# Changes to an antibody Fv against a molybdopterin synthase sulfur carrier subunit

Target, the molybdopterin synthase sulfur carrier subunit from an Actinomycetes bacterium: MQQVQVHLFAGARATSSDVIEVSPGTLTSVLEQCIAKYPSLSQAIPQCAYLVNGLTCGDMEQEISAGSRVDVLPRFAGGA

Starting Fv: VH: EVQLQQSGTVLARPGASVKMSCEASGYNFAKRFIHWLKKRPGQGLEWIGTIYPYDDDTSYNQRFKGKAKLTAVTSTSTAYMELSSLTNEDSAVYYCTRLRLTAGSLYGFAYWGQGTTLTVSS VL: DIQMTQTTSSLSASLGDRVTISCRASQDINNNLTWYQQKPDGTVKLLIYYASNLQSGVPSRFSGSGSGTDYSLTISNLEQEDVANYFCQQHEDSPLTFGGGTKLEIK

The predicted pose of the binder on its target:
């Protein structure tokens, strides 16, 4: 059962959890699944940039396939 | 526009089961969580749980495990909640809700159904 | 579970008044707090997110403040349309929990 791995950097999250595995779906749905597990992520999401398999993704409706990696970065750190 | 239309008022006897519905429109129903809330007079809202219709992934408030069962039918864009073994404590208004989440913006329950009133009496 | 408490269940004030509604959490919720308005017709509107951010379309006479365990919603220059039930909700931890609400009336 392939999932999507969501990697959180310390600036994007105040907790110790580094990786969350969720079901494939739109970027919105991937982030909502993370929030269902850790509700405080709803605060961090507006402050973040997202990489899908290493490429910047600004389209919240983009489909994220099974086996993909999503990186959630602070915009300051992700601005590079 | 996002709309959540809930089923009508329910009268039930103790010990029965009831199933209520929440029909969604204006967005991709399968790819967004539906949350269910309970409101009793003089008390705050209680979060019952949530469902992801695409794969039926559910999470429940521990207080409602065994009481509530959440399901969804994507072909009709309808979420359902079944309440079993009804008691007077189950008399309440029940809401379905959806979060609003956009890039760089707002998180919270921004879309609400009109509520379904359940009355359990002998 | 994180308990959310609004000790004032009803509040009566006059048009033009400034009122403050309090919400207390049983533990630190790190500003993960949302304020809602429920009108008498039953409709619910999100007012404030992350303790102090005003939702788009909400009048600027509404404001939120607080941190840690103590939070407040302030309504300045009360208008008749502000007659409603106001309740807080934490999203720090599951299960999501709500305050009991404060019903605001115009005298």

The site comprised a largely helical stretch of the target from T28 to Q47, together with loop residues M1, S23 to T26 and M60. Numbering is sequential along each chain, and residues without a VH or VL label belong to the target. All structures and binding effects here were model predictions, and experiments might show otherwise.

Each mutant was compared with the parent sequence, the best design up to that point. The starting Fv had no reliably predicted binding pose.

## VH S105T

VH S105T gave lower predicted affinity. The change added a methyl branch to a small hydroxyl side chain in CDR-H3. Neither version docked reliably, so no contact could explain the difference.

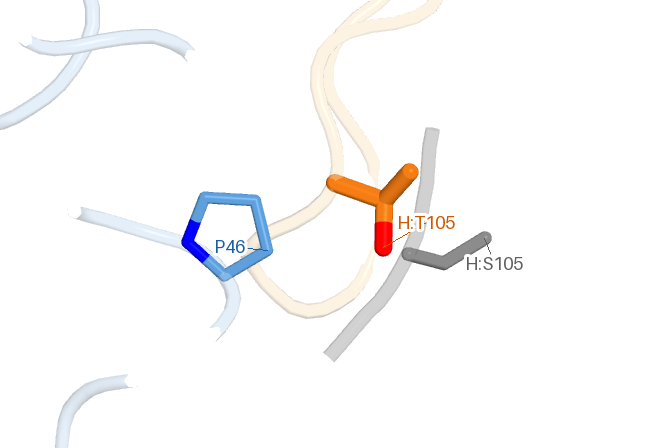
VH S105T beside target P46, with the old side chain gray, the new one orange and the target's residues blue. These views use one predicted model apiece and draw its polar contacts as dashes; a bond that most other predictions lack is treated as absent in the text.

## VH R32P

With VH R32P, predicted binding was weaker. Proline removed a positive charge and restricted the CDR-H1 backbone, but the pose remained uncertain, as did the cause.

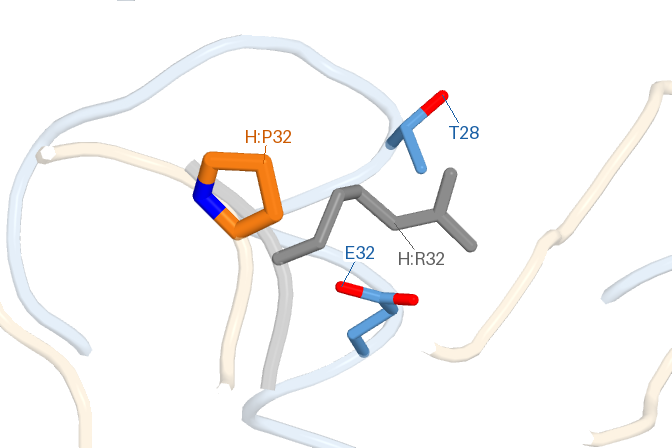
VH R32P with target T28 and E32.

## VL E92A

VL E92A was inferior by the score. Trimming this CDR-L3 glutamate to a methyl group left the Fv without a settled pose, and there were no dependable contacts to interpret.

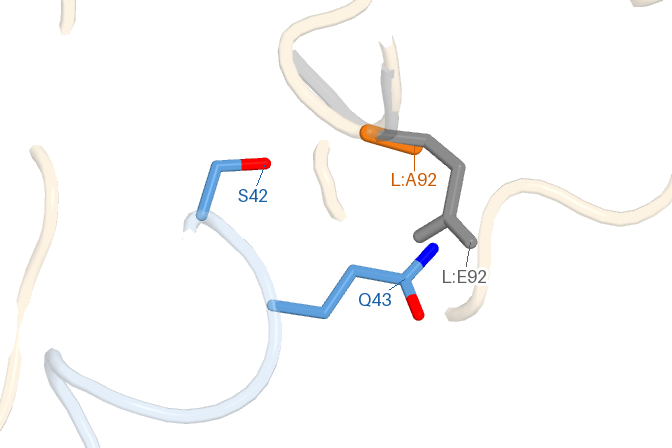
VL E92A with target S42 and Q43, the old binder laid onto the new pose.

## VH R32S

Predicted affinity was lower for VH R32S, again with no trustworthy pose. Serine lacks proline's backbone restriction, so the two results together suggested that arginine's length or charge mattered in CDR-H1. The starting sequence remained the parent.

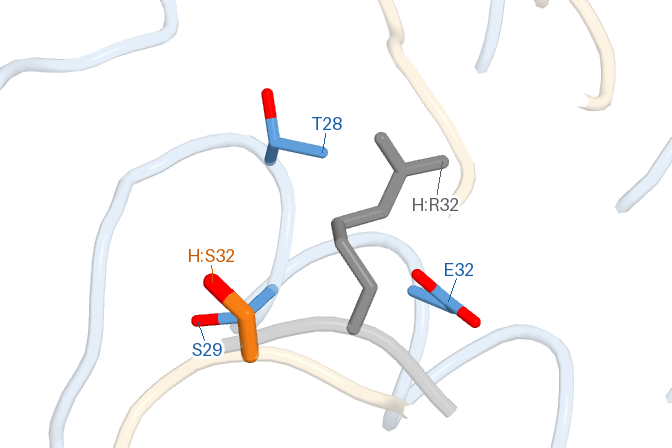
VH R32S with target T28, S29 and E32.

## VH K31F/Y54F

VH K31F/Y54F gave stronger predicted binding and became the parent sequence. A defined pose now emerged, in which VH F31 in CDR-H1 lay against target G25 and VH F54 in CDR-H2 just grazed S23 and P24.

Glycine leaves the backbone exposed, which may suit a flat ring better than a flexible, charged lysine. The other change removed only a hydroxyl. Because they came together, neither could be credited alone.

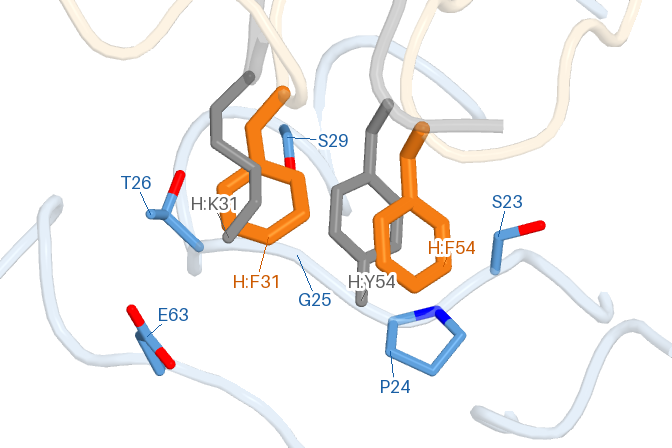
VH K31F/Y54F with target S23, P24, G25, T26, S29 and E63.

## VH Y52S

Predicted binding was much weaker with VH Y52S. In the parent, this CDR-H2 tyrosine packed against target S23, S29 and Q33, and hydrogen-bonded to S29, Q33 and the P24 backbone. With serine, the pose was no longer reliable. Serine kept a hydroxyl but probably lacked the reach and ring surface to bridge the target's loop and helix.

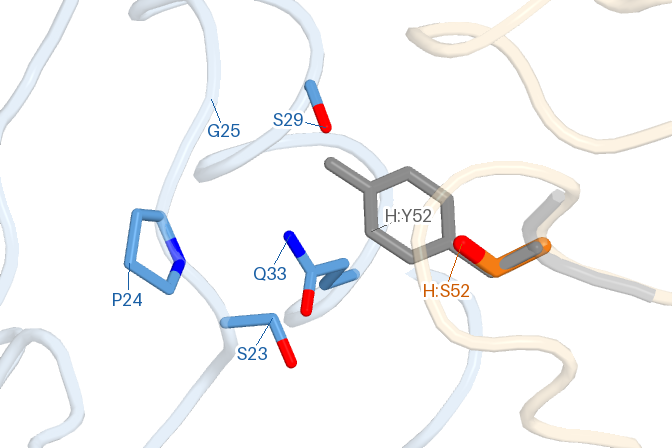
VH Y52S with target S23, P24, G25, S29 and Q33.

## VH F31I

VH F31I was far inferior by the score. The CDR-H1 phenylalanine had rested on target G25, whereas the isoleucine mutant could not be placed with confidence. Hydrophobicity alone seemed insufficient: a flat ring probably covered this loop better than a branched chain.

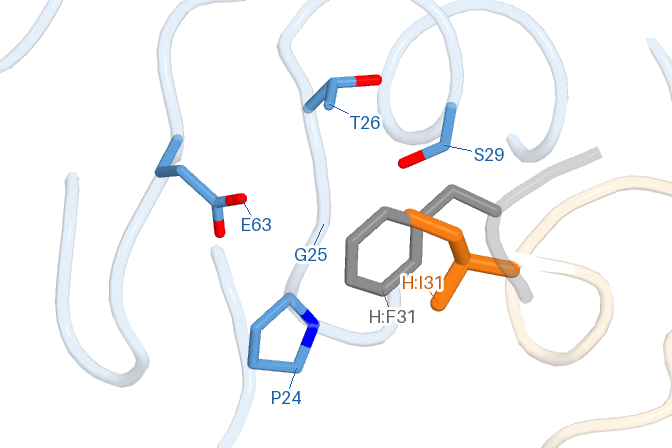
VH F31I with target P24, G25, T26, S29 and E63.

## VH D55G

For VH D55G, predicted affinity was lower. The CDR-H2 aspartate had formed a hydrogen bond with target S23, and with glycine the pose became uncertain. Loss of that acceptor, added loop flexibility, or both could have been responsible.

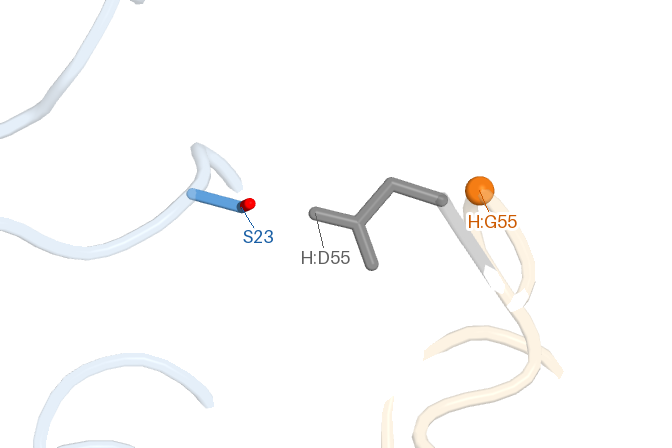
VH D55G with target S23.

## VH L101F

VH L101F had higher predicted affinity and was carried forward. Leucine at this CDR-H3 position had contacted target T28 and E32. Phenylalanine kept both and also reached L31 and I35, plausibly covering more of the helix's hydrophobic surface.

Elsewhere, VL N32 came to rest against Q43. VH R32 lost its packing with T28, and VH G104 lost a backbone hydrogen bond with P46, so the gain reflected more than a local addition.

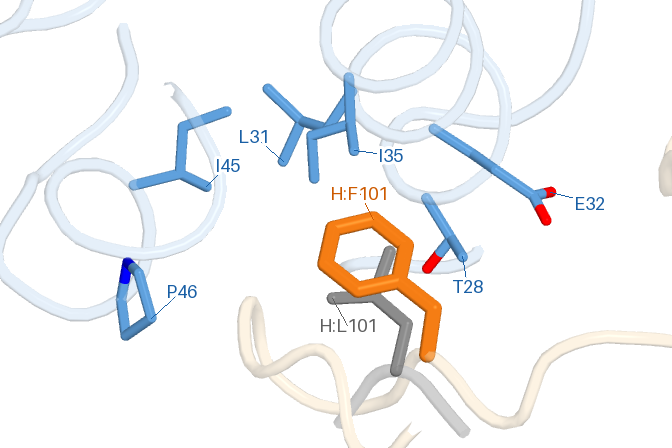
VH L101F with target T28, L31, E32, I35, I45 and P46.

## VH Y52T/L106W

VH Y52T/L106W made predicted binding much weaker. The parent's VH Y52 had packed and hydrogen-bonded where the target's loop met the helix, while VH L106 in CDR-H3 had contacted S42. The mutant had no dependable pose.

Threonine, like serine before it, was probably too short to stand in for tyrosine. That could account for the result, leaving the effect of the bulky tryptophan unknown.

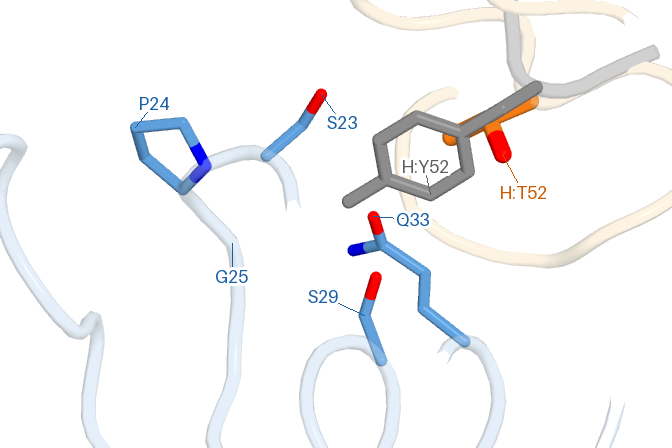
VH Y52T with target S23, P24, G25, S29 and Q33.

## VL S94N

VL S94N was superior by the score and became the parent sequence. The CDR-L3 serine had only brushed target P39. Asparagine packed against it and hydrogen-bonded to the backbone of A36, suggesting that the longer amide reached a partner serine could not.

The heavy chain's contacts shifted too. VH R32 regained T28, VH L99 met E32 and VH Y107 met S42, while VH F101 lost its packing with T28 and E32, and VH L106 with S42.

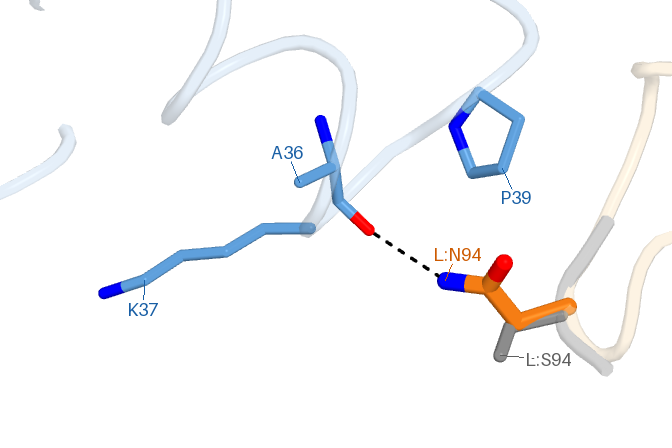
VL S94N with target A36, K37 and P39.

## VH L99E

Predicted affinity was far lower with VH L99E. The CDR-H3 leucine had lain against target E32, and the mutant no longer docked convincingly. Placing one carboxylate near another probably introduced repulsion, along with the cost of burying a charge.

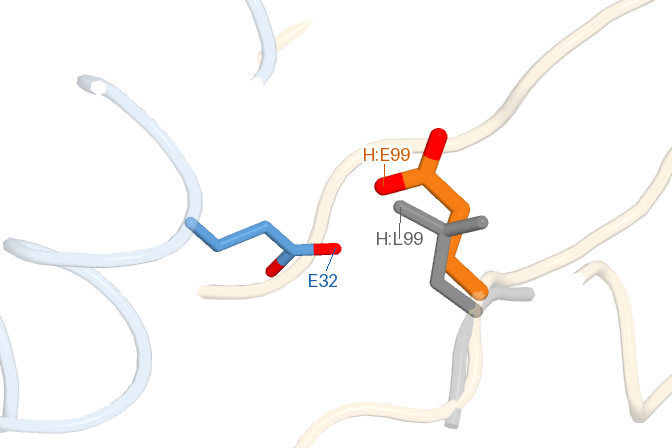
VH L99E with target E32.

## VH F33L

VH F33L gave stronger predicted binding and was kept. In CDR-H1, phenylalanine had packed against target E32, Q33 and A36. Leucine gave up A36, retained the other two, and formed a hydrogen bond from its backbone to E32. The smaller side chain may have let the loop settle closer to the helix.

VH S105 also gained contact with P46, and VL N94 added a hydrogen bond to the K37 backbone. VH L99 no longer packed against E32.

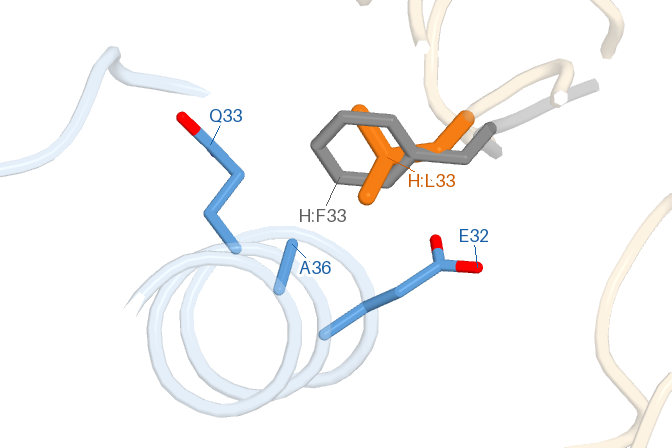
VH F33L with target E32, Q33 and A36.

## VH G104E

VH G104E left predicted affinity about unchanged, and the parent was retained. The CDR-H3 glycine had made only glancing contact with target P46 and Q47. Glutamate found no consistent partner, and VH F101 lost contact with P46. The position probably lay at the rim of the interface, where a charge could face solvent.

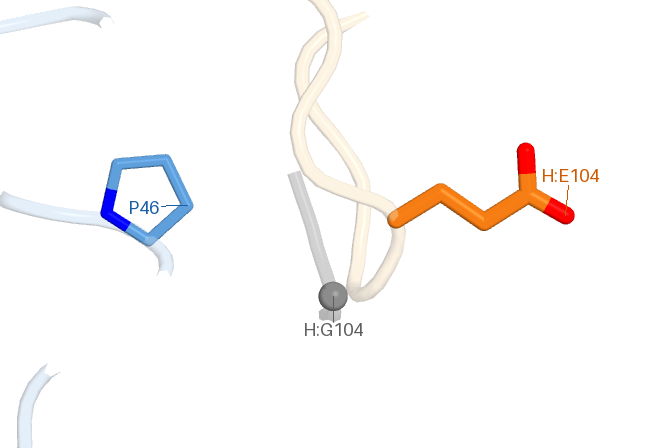
VH G104E with target P46.

## VH F101L/G104V

VH F101L/G104V was comparable to the parent by the score and was not adopted. In the parent, VH F101 contacted target T28, L31, E32, I35 and P46, whereas leucine only skimmed T28. VH V104 touched P46 lightly, much as glycine had, and VH S105 lost its packing there.

The contacts did not explain why so much lost packing cost so little. With two changes in CDR-H3, compensation was possible, or the ring may have mattered less in this background.

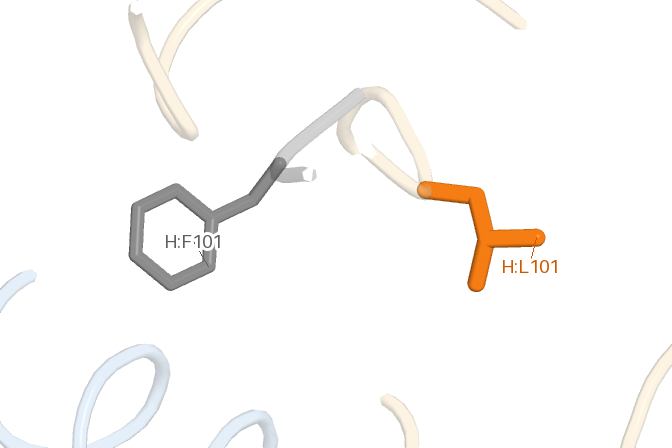
VH F101L, with the old binder laid onto the new pose and no target residue close enough to be drawn.

## What the predictions favored against this target

The best design carried VH K31F/F33L/Y54F/L101F and VL S94N. Its predicted binding was far stronger than that of the starting Fv, and its interface was modelled with confidence.

Final Fv: VH: EVQLQQSGTVLARPGASVKMSCEASGYNFAFRLIHWLKKRPGQGLEWIGTIYPFDDDTSYNQRFKGKAKLTAVTSTSTAYMELSSLTNEDSAVYYCTRLRFTAGSLYGFAYWGQGTTLTVSS VL: DIQMTQTTSSLSASLGDRVTISCRASQDINNNLTWYQQKPDGTVKLLIYYASNLQSGVPSRFSGSGSGTDYSLTISNLEQEDVANYFCQQHEDNPLTFGGGTKLEIK

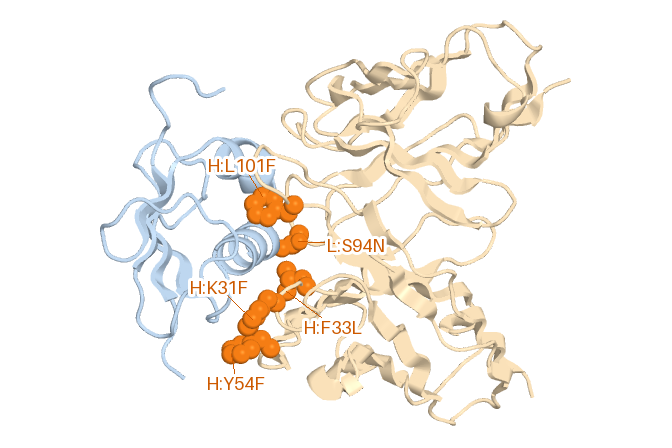
The whole final complex, with the target pale blue, the binder pale orange and side chains that differ from the start as orange spheres.

At the target's S23 to T26 loop, the predictions favored aromatic rings: VH F31 over G25 and T26, and VH Y52 reaching across to S29 and Q33 while hydrogen-bonding to S29 and the P24 backbone. VH D55 supplied a polar partner for S23.

Along the helix, they favored a positive charge at VH 32, where arginine formed a salt bridge with E32, and leucine over phenylalanine at VH 33. VH F101 covered the hydrophobic L31 and I35, although its advantage over leucine appeared in only one of two backgrounds. VH Y107 packed against I35 and S42.

From A36 to Q43, the modelled interface relied largely on polar light-chain contacts. The favored amide at VL 94 bonded to the A36 and K37 backbone and shared P39 with VL L96. VL H91 bonded to S40 and S42, and VL N30, N32 and Y50 surrounded Q43. These latter residues were never varied.

The predictions argued most strongly against a short side chain at VH 52, isoleucine at VH 31, and an acid at VH 99 near target E32. They also disfavored removing VH R32, VH D55 or VL E92, and placing threonine at VH 105. VH 104 appeared tolerant but offered no gain.